The target is a bacterial mannose-6-phosphate isomerase type II C-terminal domain-containing protein.

Target sequence: MIVNPNSRLSWQFHNRRKEIWRVYKNSVGIIRSMDNNQNEMEILNEGDIIKFQTEERHRLVGLSDIGVVAEIWIHTDFNNPSDEQDIVRLQDDYSRN

Starting nanobody binder, numbered sequentially along the chain: QVQLQESGGGLVQPGGSLRLSCAASGLTSSNYGMSWYRQAPGKERELVATTYSSTGRPQYADSVKGRFTISRDNAKNTVSLQMNSLKPEDTAVYYCNLLVVRGPSVENYWGQGTQVTVSS

The predicted pose of the binder on its target:
Amino acid sequence: MIVNPNSRLSWQFHNRRKEIWRVYKNSVGIIRSMDNNQNEMEILNEGDIIKFQTEERHRLVGLSDIGVVAEIWIHTDFNNPSDEQDIVRLQDDYSRN
Amino acid sequence: QVQLQESGGGLVQPGGSLRLSCAASGLTSSNYGMSWYRQAPGKERELVATTYSSTGRPQYADSVKGRFTISRDNAKNTVSLQMNSLKPEDTAVYYCNLLVVRGPSVENYWGQGTQVTVSS
Repeated sequence: MIVNPNSRLSWQFHNRRKEIWRVYKNSVGIIRSMDNNQNEMEILNEGDIIKFQTEERHRLVGLSDIGVVAEIWIHTDFNNPSDEQDIVRLQDDYSRN
Repeated sequence: QVQLQESGGGLVQPGGSLRLSCAASGLTSSNYGMSWYRQAPGKERELVATTYSSTGRPQYADSVKGRFTISRDNAKNTVSLQMNSLKPEDTAVYYCNLLVVRGPSVENYWGQGTQVTVSS
């Protein structure tokens, strides 16, 4: 995942996967909650690792420079693995092309 | 009207030390972080040190760990970077960054930069 300065990705969650994020380049912000309320932003520095549970709302936020985050999916329903249909977007700042 | 005042750059020999300082004025929020970035000619800007992290402790780039120390004076909204055991590879323009968090959004403010040159 790549996030530009002052930009942010969708406020979203998944029902059929967990995610592990590692900050590969620069620093990024994250917002996380088990409910739909966007809590106080947390900063992740280069090399930091964070894990998101199923149904945990999360958002990647660009800070002062381009952020690069490596992402691993951990499927939680072996009979119905997570896919693009398992993205529940609650808020999005711009149109997708 | 947020403003940043940087100081402390200069020319030093390898193994020398410098202390950078950055004072923020015009802040209307207590939810902010201060950081130092650097950019060498022909390279991308990189984070050097930050006071804002998930652990509440300062974070450093691997290349400066053990040599650089960031410290913050909350009463004066000032951040300093003590740079010890300087190497030619530390030569760059150093920028103070102020990141103000406003809910799910951020505001970035940058200093003008101060040159640090490490050369014999």

All structures and binding outcomes here are computed, with no affinity measurements behind them.

## Variant 1: position 53

S53M, in the binder's CDR2, leaves predicted affinity essentially unchanged. Serine only grazes target I43 and N45, while the longer methionine packs against I43. This nonpolar contact brings no evident benefit, and S53 stays.

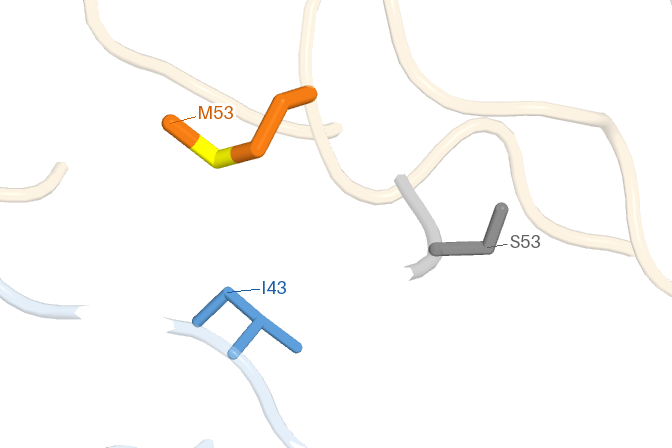
S53M near target I43, with the old binder laid onto the new pose (old side chain gray, new orange, target residues blue). Each close-up shows one of several predicted models, with close polar atoms joined by dashes; the text counts only contacts that most of the models share.

## Variant 2: position 108

N108I, in CDR3, is predicted to improve binding. Asparagine hydrogen-bonds to target N6, S64 and the L63 backbone; isoleucine gives up these bonds and packs against L63 and S64, suggesting that a nonpolar group suits this patch. Elsewhere, binder N31 and G103 gain hydrogen bonds to target E40 and M41, respectively, while bonds to target R8 are lost. This variant becomes the working design.

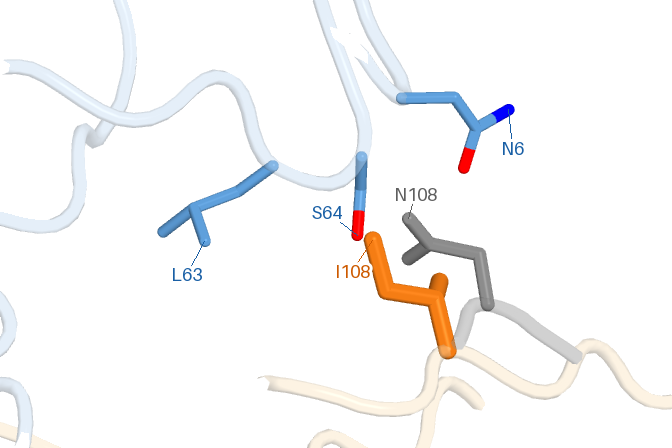
N108I beside target N6, L63 and S64.

## Variant 3: position 108

With I108D, predicted binding is much weaker. Isoleucine rested against target L63 and S64, whereas the aspartate variant cannot be placed reliably on the target. Since neutral asparagine was accommodated, the likely cost is shielding a negative charge from water beside a leucine. I108 is retained.

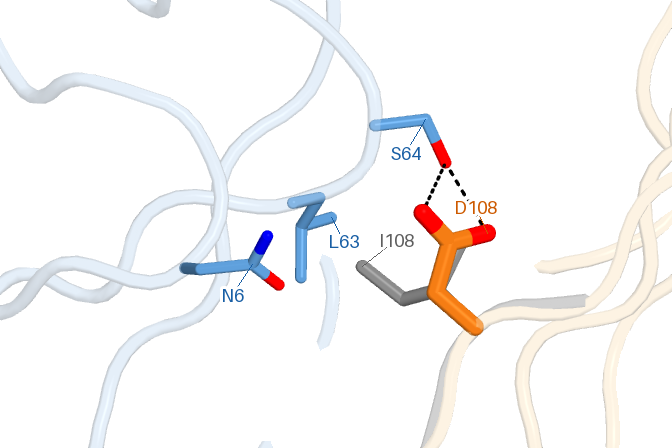
I108D with target N6, L63 and S64.

## Variant 4: position 105

S105T, in CDR3, makes no appreciable difference to predicted affinity. Both side chains merely brush target M41, so the added methyl group appears to have little to engage. The working design keeps serine.

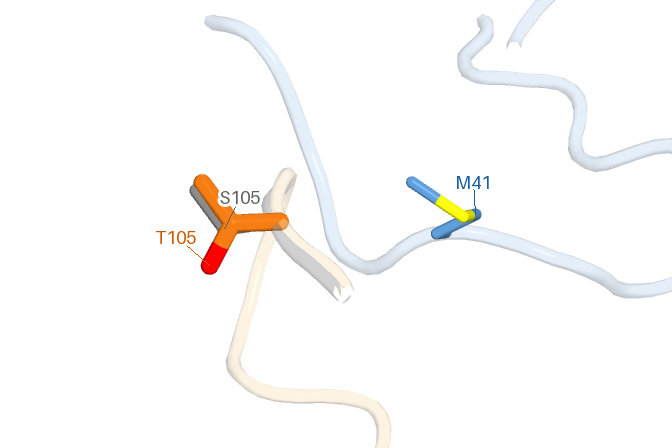
S105T near target M41.

## Variant 5: position 54

Predicted binding holds level with S54Y in CDR2. Serine lies at the fringe of target I43, L44 and D48, and tyrosine reaches far enough to pack against the latter two. The ring fits without an apparent advantage and is not adopted.

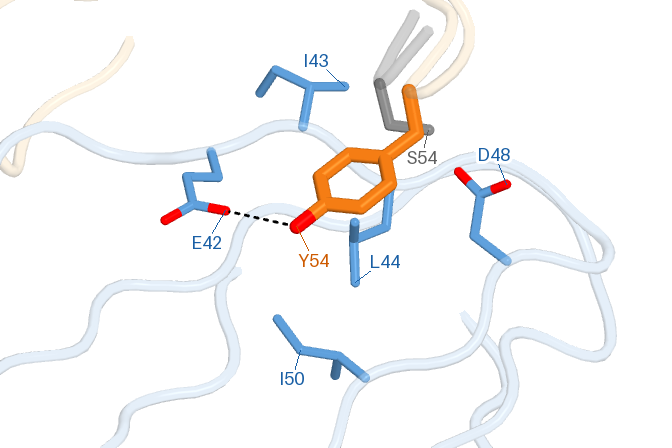
S54Y alongside target I43, L44 and D48.

## Variant 6: position 104

P104F, in CDR3, is expected to reduce affinity sharply. Proline packs against target Q38, but no dependable binding arrangement emerges with phenylalanine. The aromatic ring may be too bulky, or the loop may miss proline's backbone restraint. P104 remains.

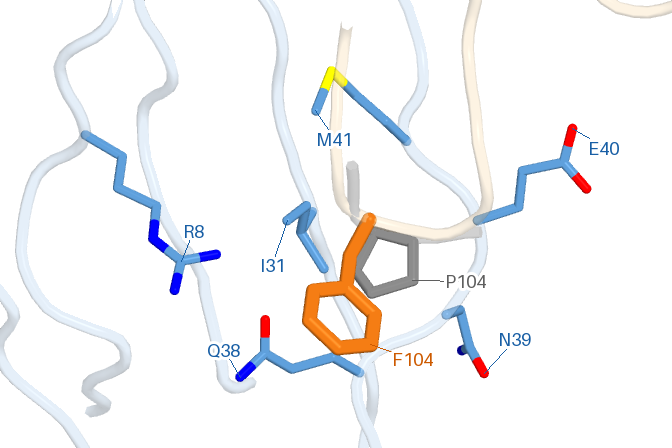
P104F among target R8, I31, Q38 and M41.

## Variant 7: position 103

Predicted affinity is higher with G103N in CDR3. Glycine makes a backbone-to-backbone hydrogen bond with target M41. Asparagine uses its side chain to bond with the backbone of Q38, N39 and M41, and packs against E40, plausibly anchoring the two loops together. Binder framework residue Y37 also gains a hydrogen bond to target D65, although binder N31 loses its bond to E40. The edit joins I108 in the working design.

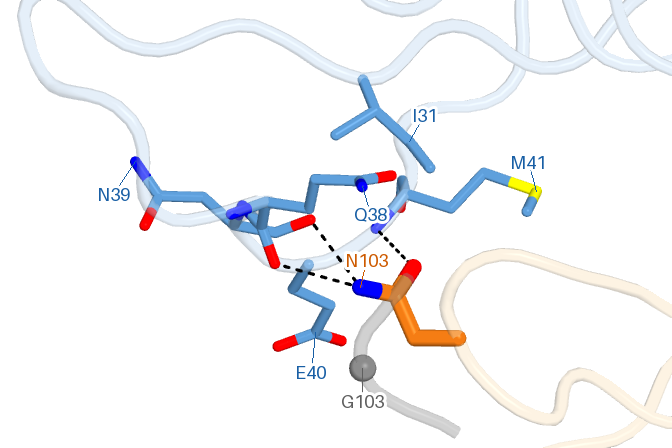
G103N against target Q38, N39, E40 and M41.

## Variant 8: positions 33, 99, 104 and 108

G33F/L99E/P104V/I108D is predicted to impair binding severely. Beforehand, G33 in CDR1 has no consistent target contact, while in CDR3, L99 packs against target L63, P104 against Q38, and I108 against P5, N6, L63 and S64. The variant yields no trustworthy complex. Two acids replacing nonpolar partners of L63 could explain this, especially given variant 3, but the effects cannot be separated. All four edits are discarded.

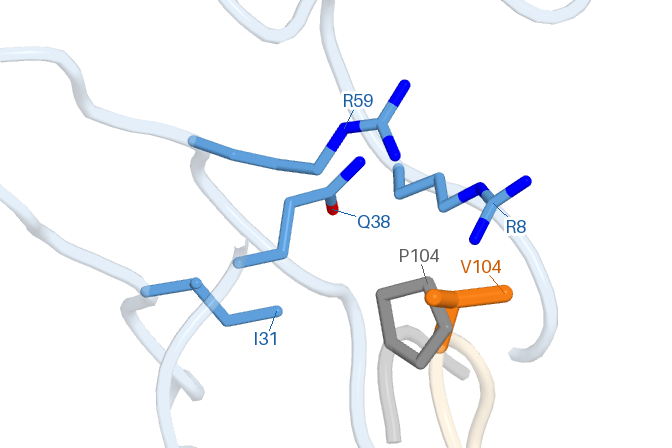
P104V near target R8, I31 and Q38, with the variant laid onto the earlier design's pose.

## Variant 9: position 104

For P104V alone, predicted affinity is lower. Valine keeps proline's backbone hydrogen bond to target R8 and its packing against Q38, and adds contact with I31. However, binder N103 loses its bonds to the Q38 and N39 backbone, and binder Y37 loses its bond to D65. These losses may outweigh the gains, which include a restored bond from binder N31 to target E40. Proline is kept.

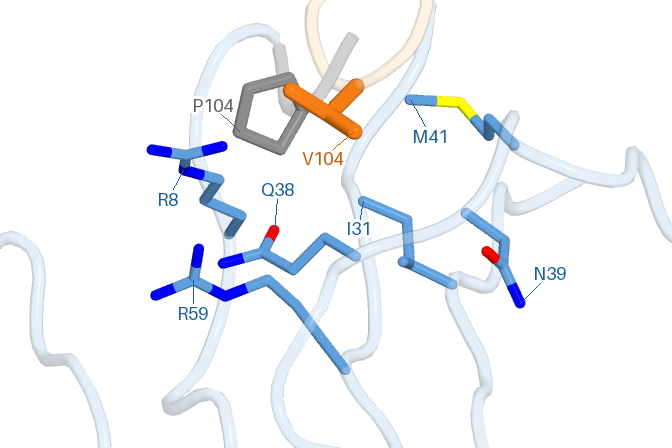
P104V with target R8, I31 and Q38.

## Variant 10: positions 52, 53, 54 and 108

Predicted binding is far weaker for Y52T/S53G/S54E/I108L. In the working design, Y52 packs against target I43, S53 makes only glancing contact, S54 hydrogen-bonds to N45 and D48, and I108 lies against the patch around L63. The variant's placement is too uncertain to assign contacts. Removing the ring or bringing glutamate near acidic D48 might be costly, but no single edit can be blamed. None is carried forward.

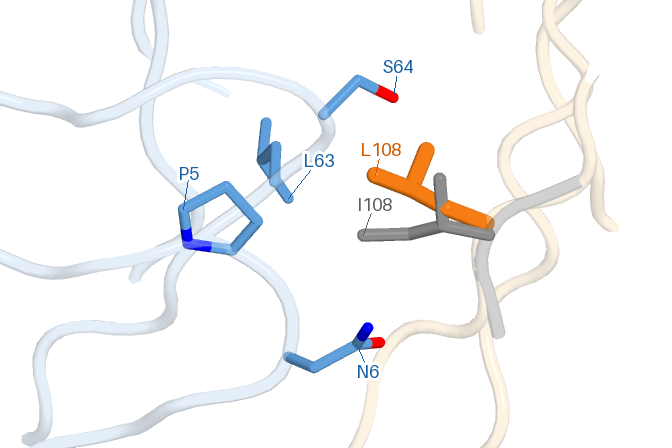
I108L near target P5, N6, L63 and S64, with the variant laid onto the earlier design's pose.

## Variant 11: positions 52, 53, 55 and 56

Y52F/S53T/T55N/G56P, all in CDR2, is expected to enhance affinity. Tyrosine packed against target I43, and phenylalanine, lacking the hydroxyl, also reaches S27 and L63. Where T55 had no lasting contact, N55 packs against I43 and hydrogen-bonds to its backbone and to N45 and D48, while binder S54 gives up bonds to those last two residues. T53 and P56 do not steadily touch the target, though they may shape the loop.

Broader nonpolar packing and the new polar network are both plausible contributors, so credit belongs to the set. All four edits enter the working design.

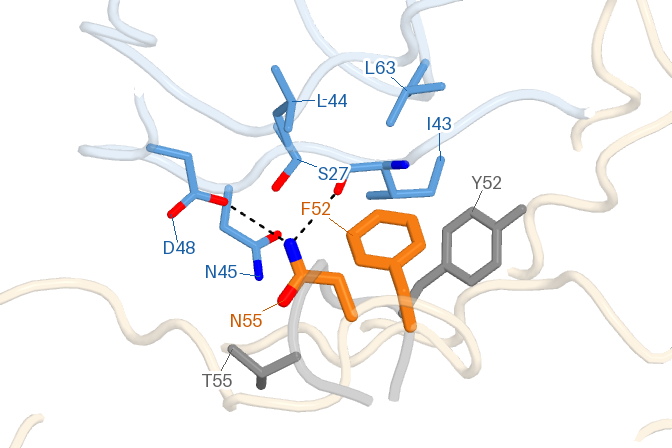
Y52F and T55N with target S27, I43, N45, D48 and L63.

## Variant 12: position 105

S105R has little effect on predicted binding. Serine is only marginally in contact with target R8 and M41. Arginine forms a salt bridge with D93 but also presses against the positively charged R8, so attraction and repulsion may cancel. S105 stays.

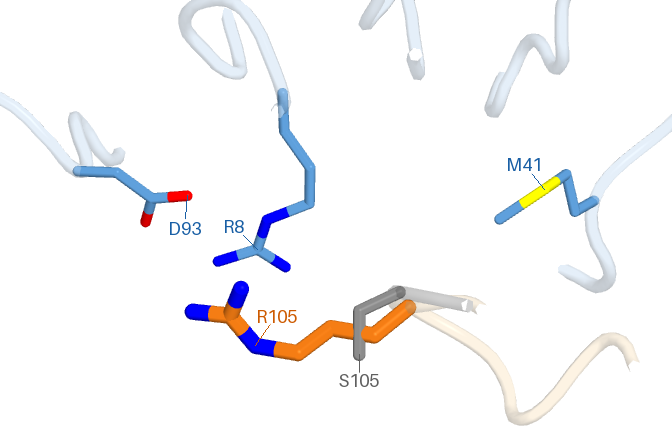
S105R near target R8, M41 and D93.

## Variant 13: position 104

P104V, now combined with the revised CDR2, leaves predicted affinity about the same. Valine again adds target I31 to proline's contacts with R8 and Q38, and the bonds from binder N103 to Q38 and binder Y37 to D65 again disappear. This time N103 keeps its bond to N39, and binder N55, Q59 and V101 gain contacts, which may explain the difference from variant 9. The working design retains proline.

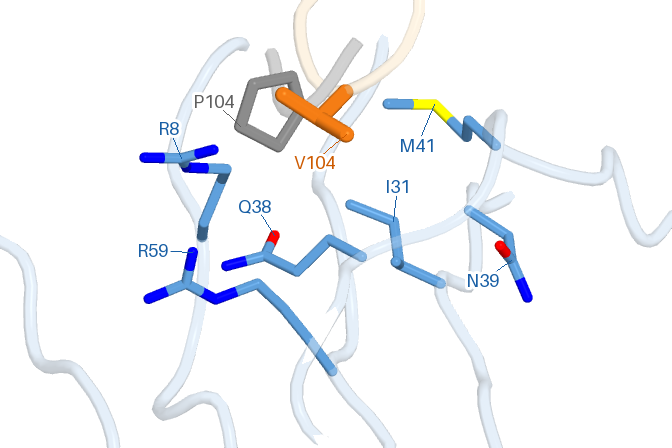
P104V beside target R8, I31 and Q38.

## Variant 14: positions 31, 52, 57 and 97

N31H/F52T/R57Q/N97Y is predicted to impair binding greatly. The edits replace four interacting side chains: N31 hydrogen-bonds to target E40, F52 packs against S27, I43 and L63, R57 forms a salt bridge with D48, and N97 hydrogen-bonds to S64. No convincing complex results. Threonine at 52 also appeared in variant 10, but neither variant isolates it. The working design is unchanged.

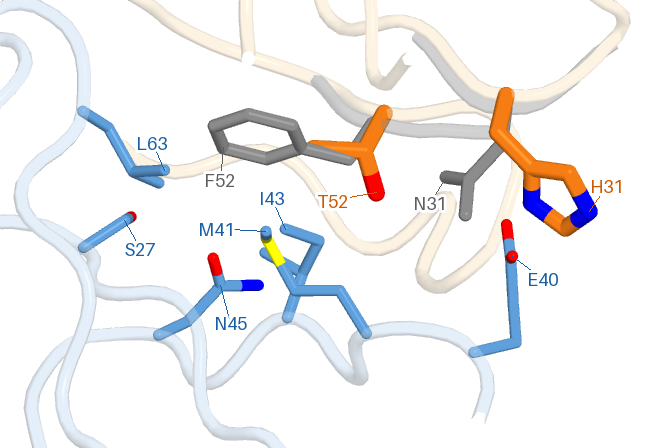
F52T and N31H near target S27, E40, I43 and L63, with the variant laid onto the earlier design's pose.

## Variant 15: position 103

With N103Q, predicted binding is weaker. Glutamine preserves the hydrogen bonds to the backbone of target Q38, N39 and M41 and the packing against E40, and it adds contact with I31. The contacts do not explain the decline, although the longer side chain may pay more to be held still. N103 is retained.

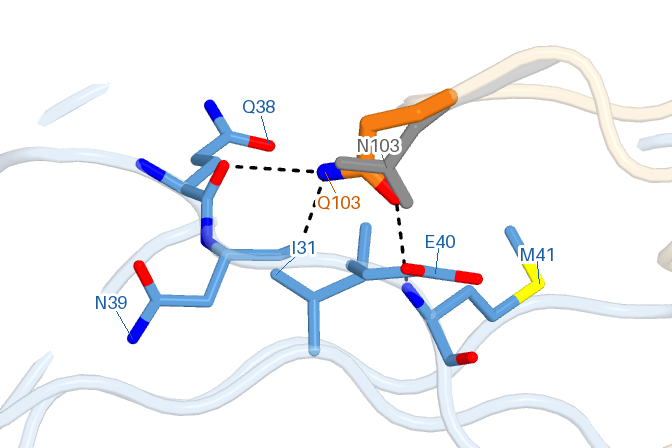
N103Q with target I31, Q38, N39, E40 and M41.

## Variant 16: position 55

N55I is expected to reduce affinity substantially. Isoleucine still packs against target I43 but makes none of asparagine's hydrogen bonds to I43, N45 and D48, and binder F52 loses contact with target S27. Nonpolar packing apparently cannot replace this polar network, and N55 stays.

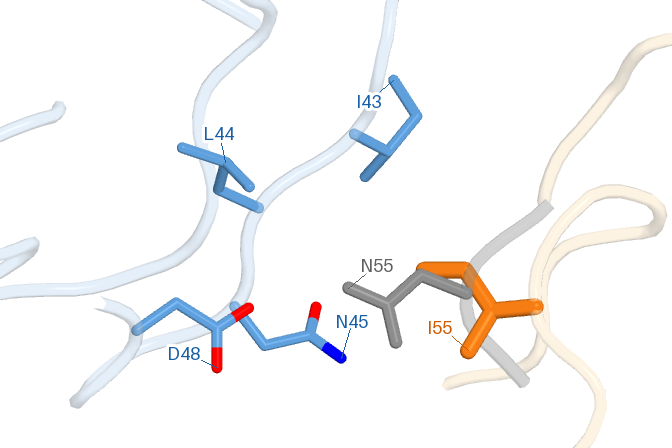
N55I beside target I43, L44, N45 and D48.

## Final design and target preferences

The best design is variant 11, carrying Y52F/S53T/T55N/G56P/G103N/N108I. Its predicted binding is much stronger than that of the starting nanobody, and its interface is modelled with moderate confidence.

Final sequence: QVQLQESGGGLVQPGGSLRLSCAASGLTSSNYGMSWYRQAPGKERELVATTFTSNPRPQYADSVKGRFTISRDNAKNTVSLQMNSLKPEDTAVYYCNLLVVRNPSVEIYWGQGTQVTVSS

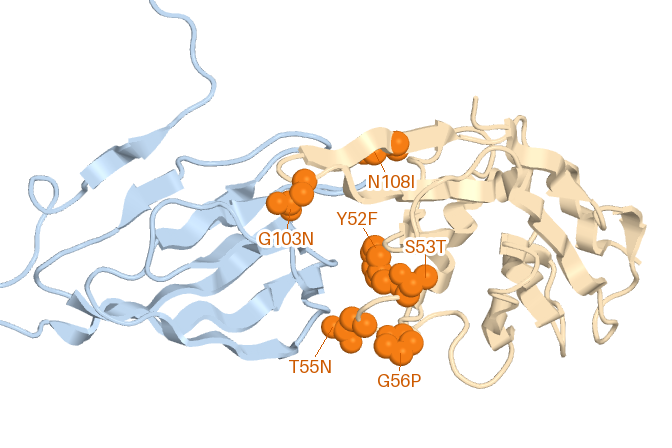
The final complex, with the target pale blue, the binder pale orange and side chains that differ from the start as orange spheres.

The predictions favor short amides at two binder positions: N55, facing target I43, N45 and D48, and N103, facing the backbone of Q38, N39 and M41. They also favor nonpolar isoleucine at 108, which initially packs against target L63 and S64 but rests against N6 in the final model. At 104, proline is the safest choice, with valine at best comparable.

Binder F52, L99, V101 and V106 supply packing across target I43, L63 and M41. Polar support pairs binder N31 with target E40, Y37 with D65, R57 with D48, and N97 with S64. None of these binder residues is tested individually, so their importance is less certain.

The predictions argue against aspartate at 108, phenylalanine at 104, isoleucine at 55 and glutamine at 103. Larger side chains introduced singly at 53, 54 and 105 bring no predicted gain, even when they add contacts.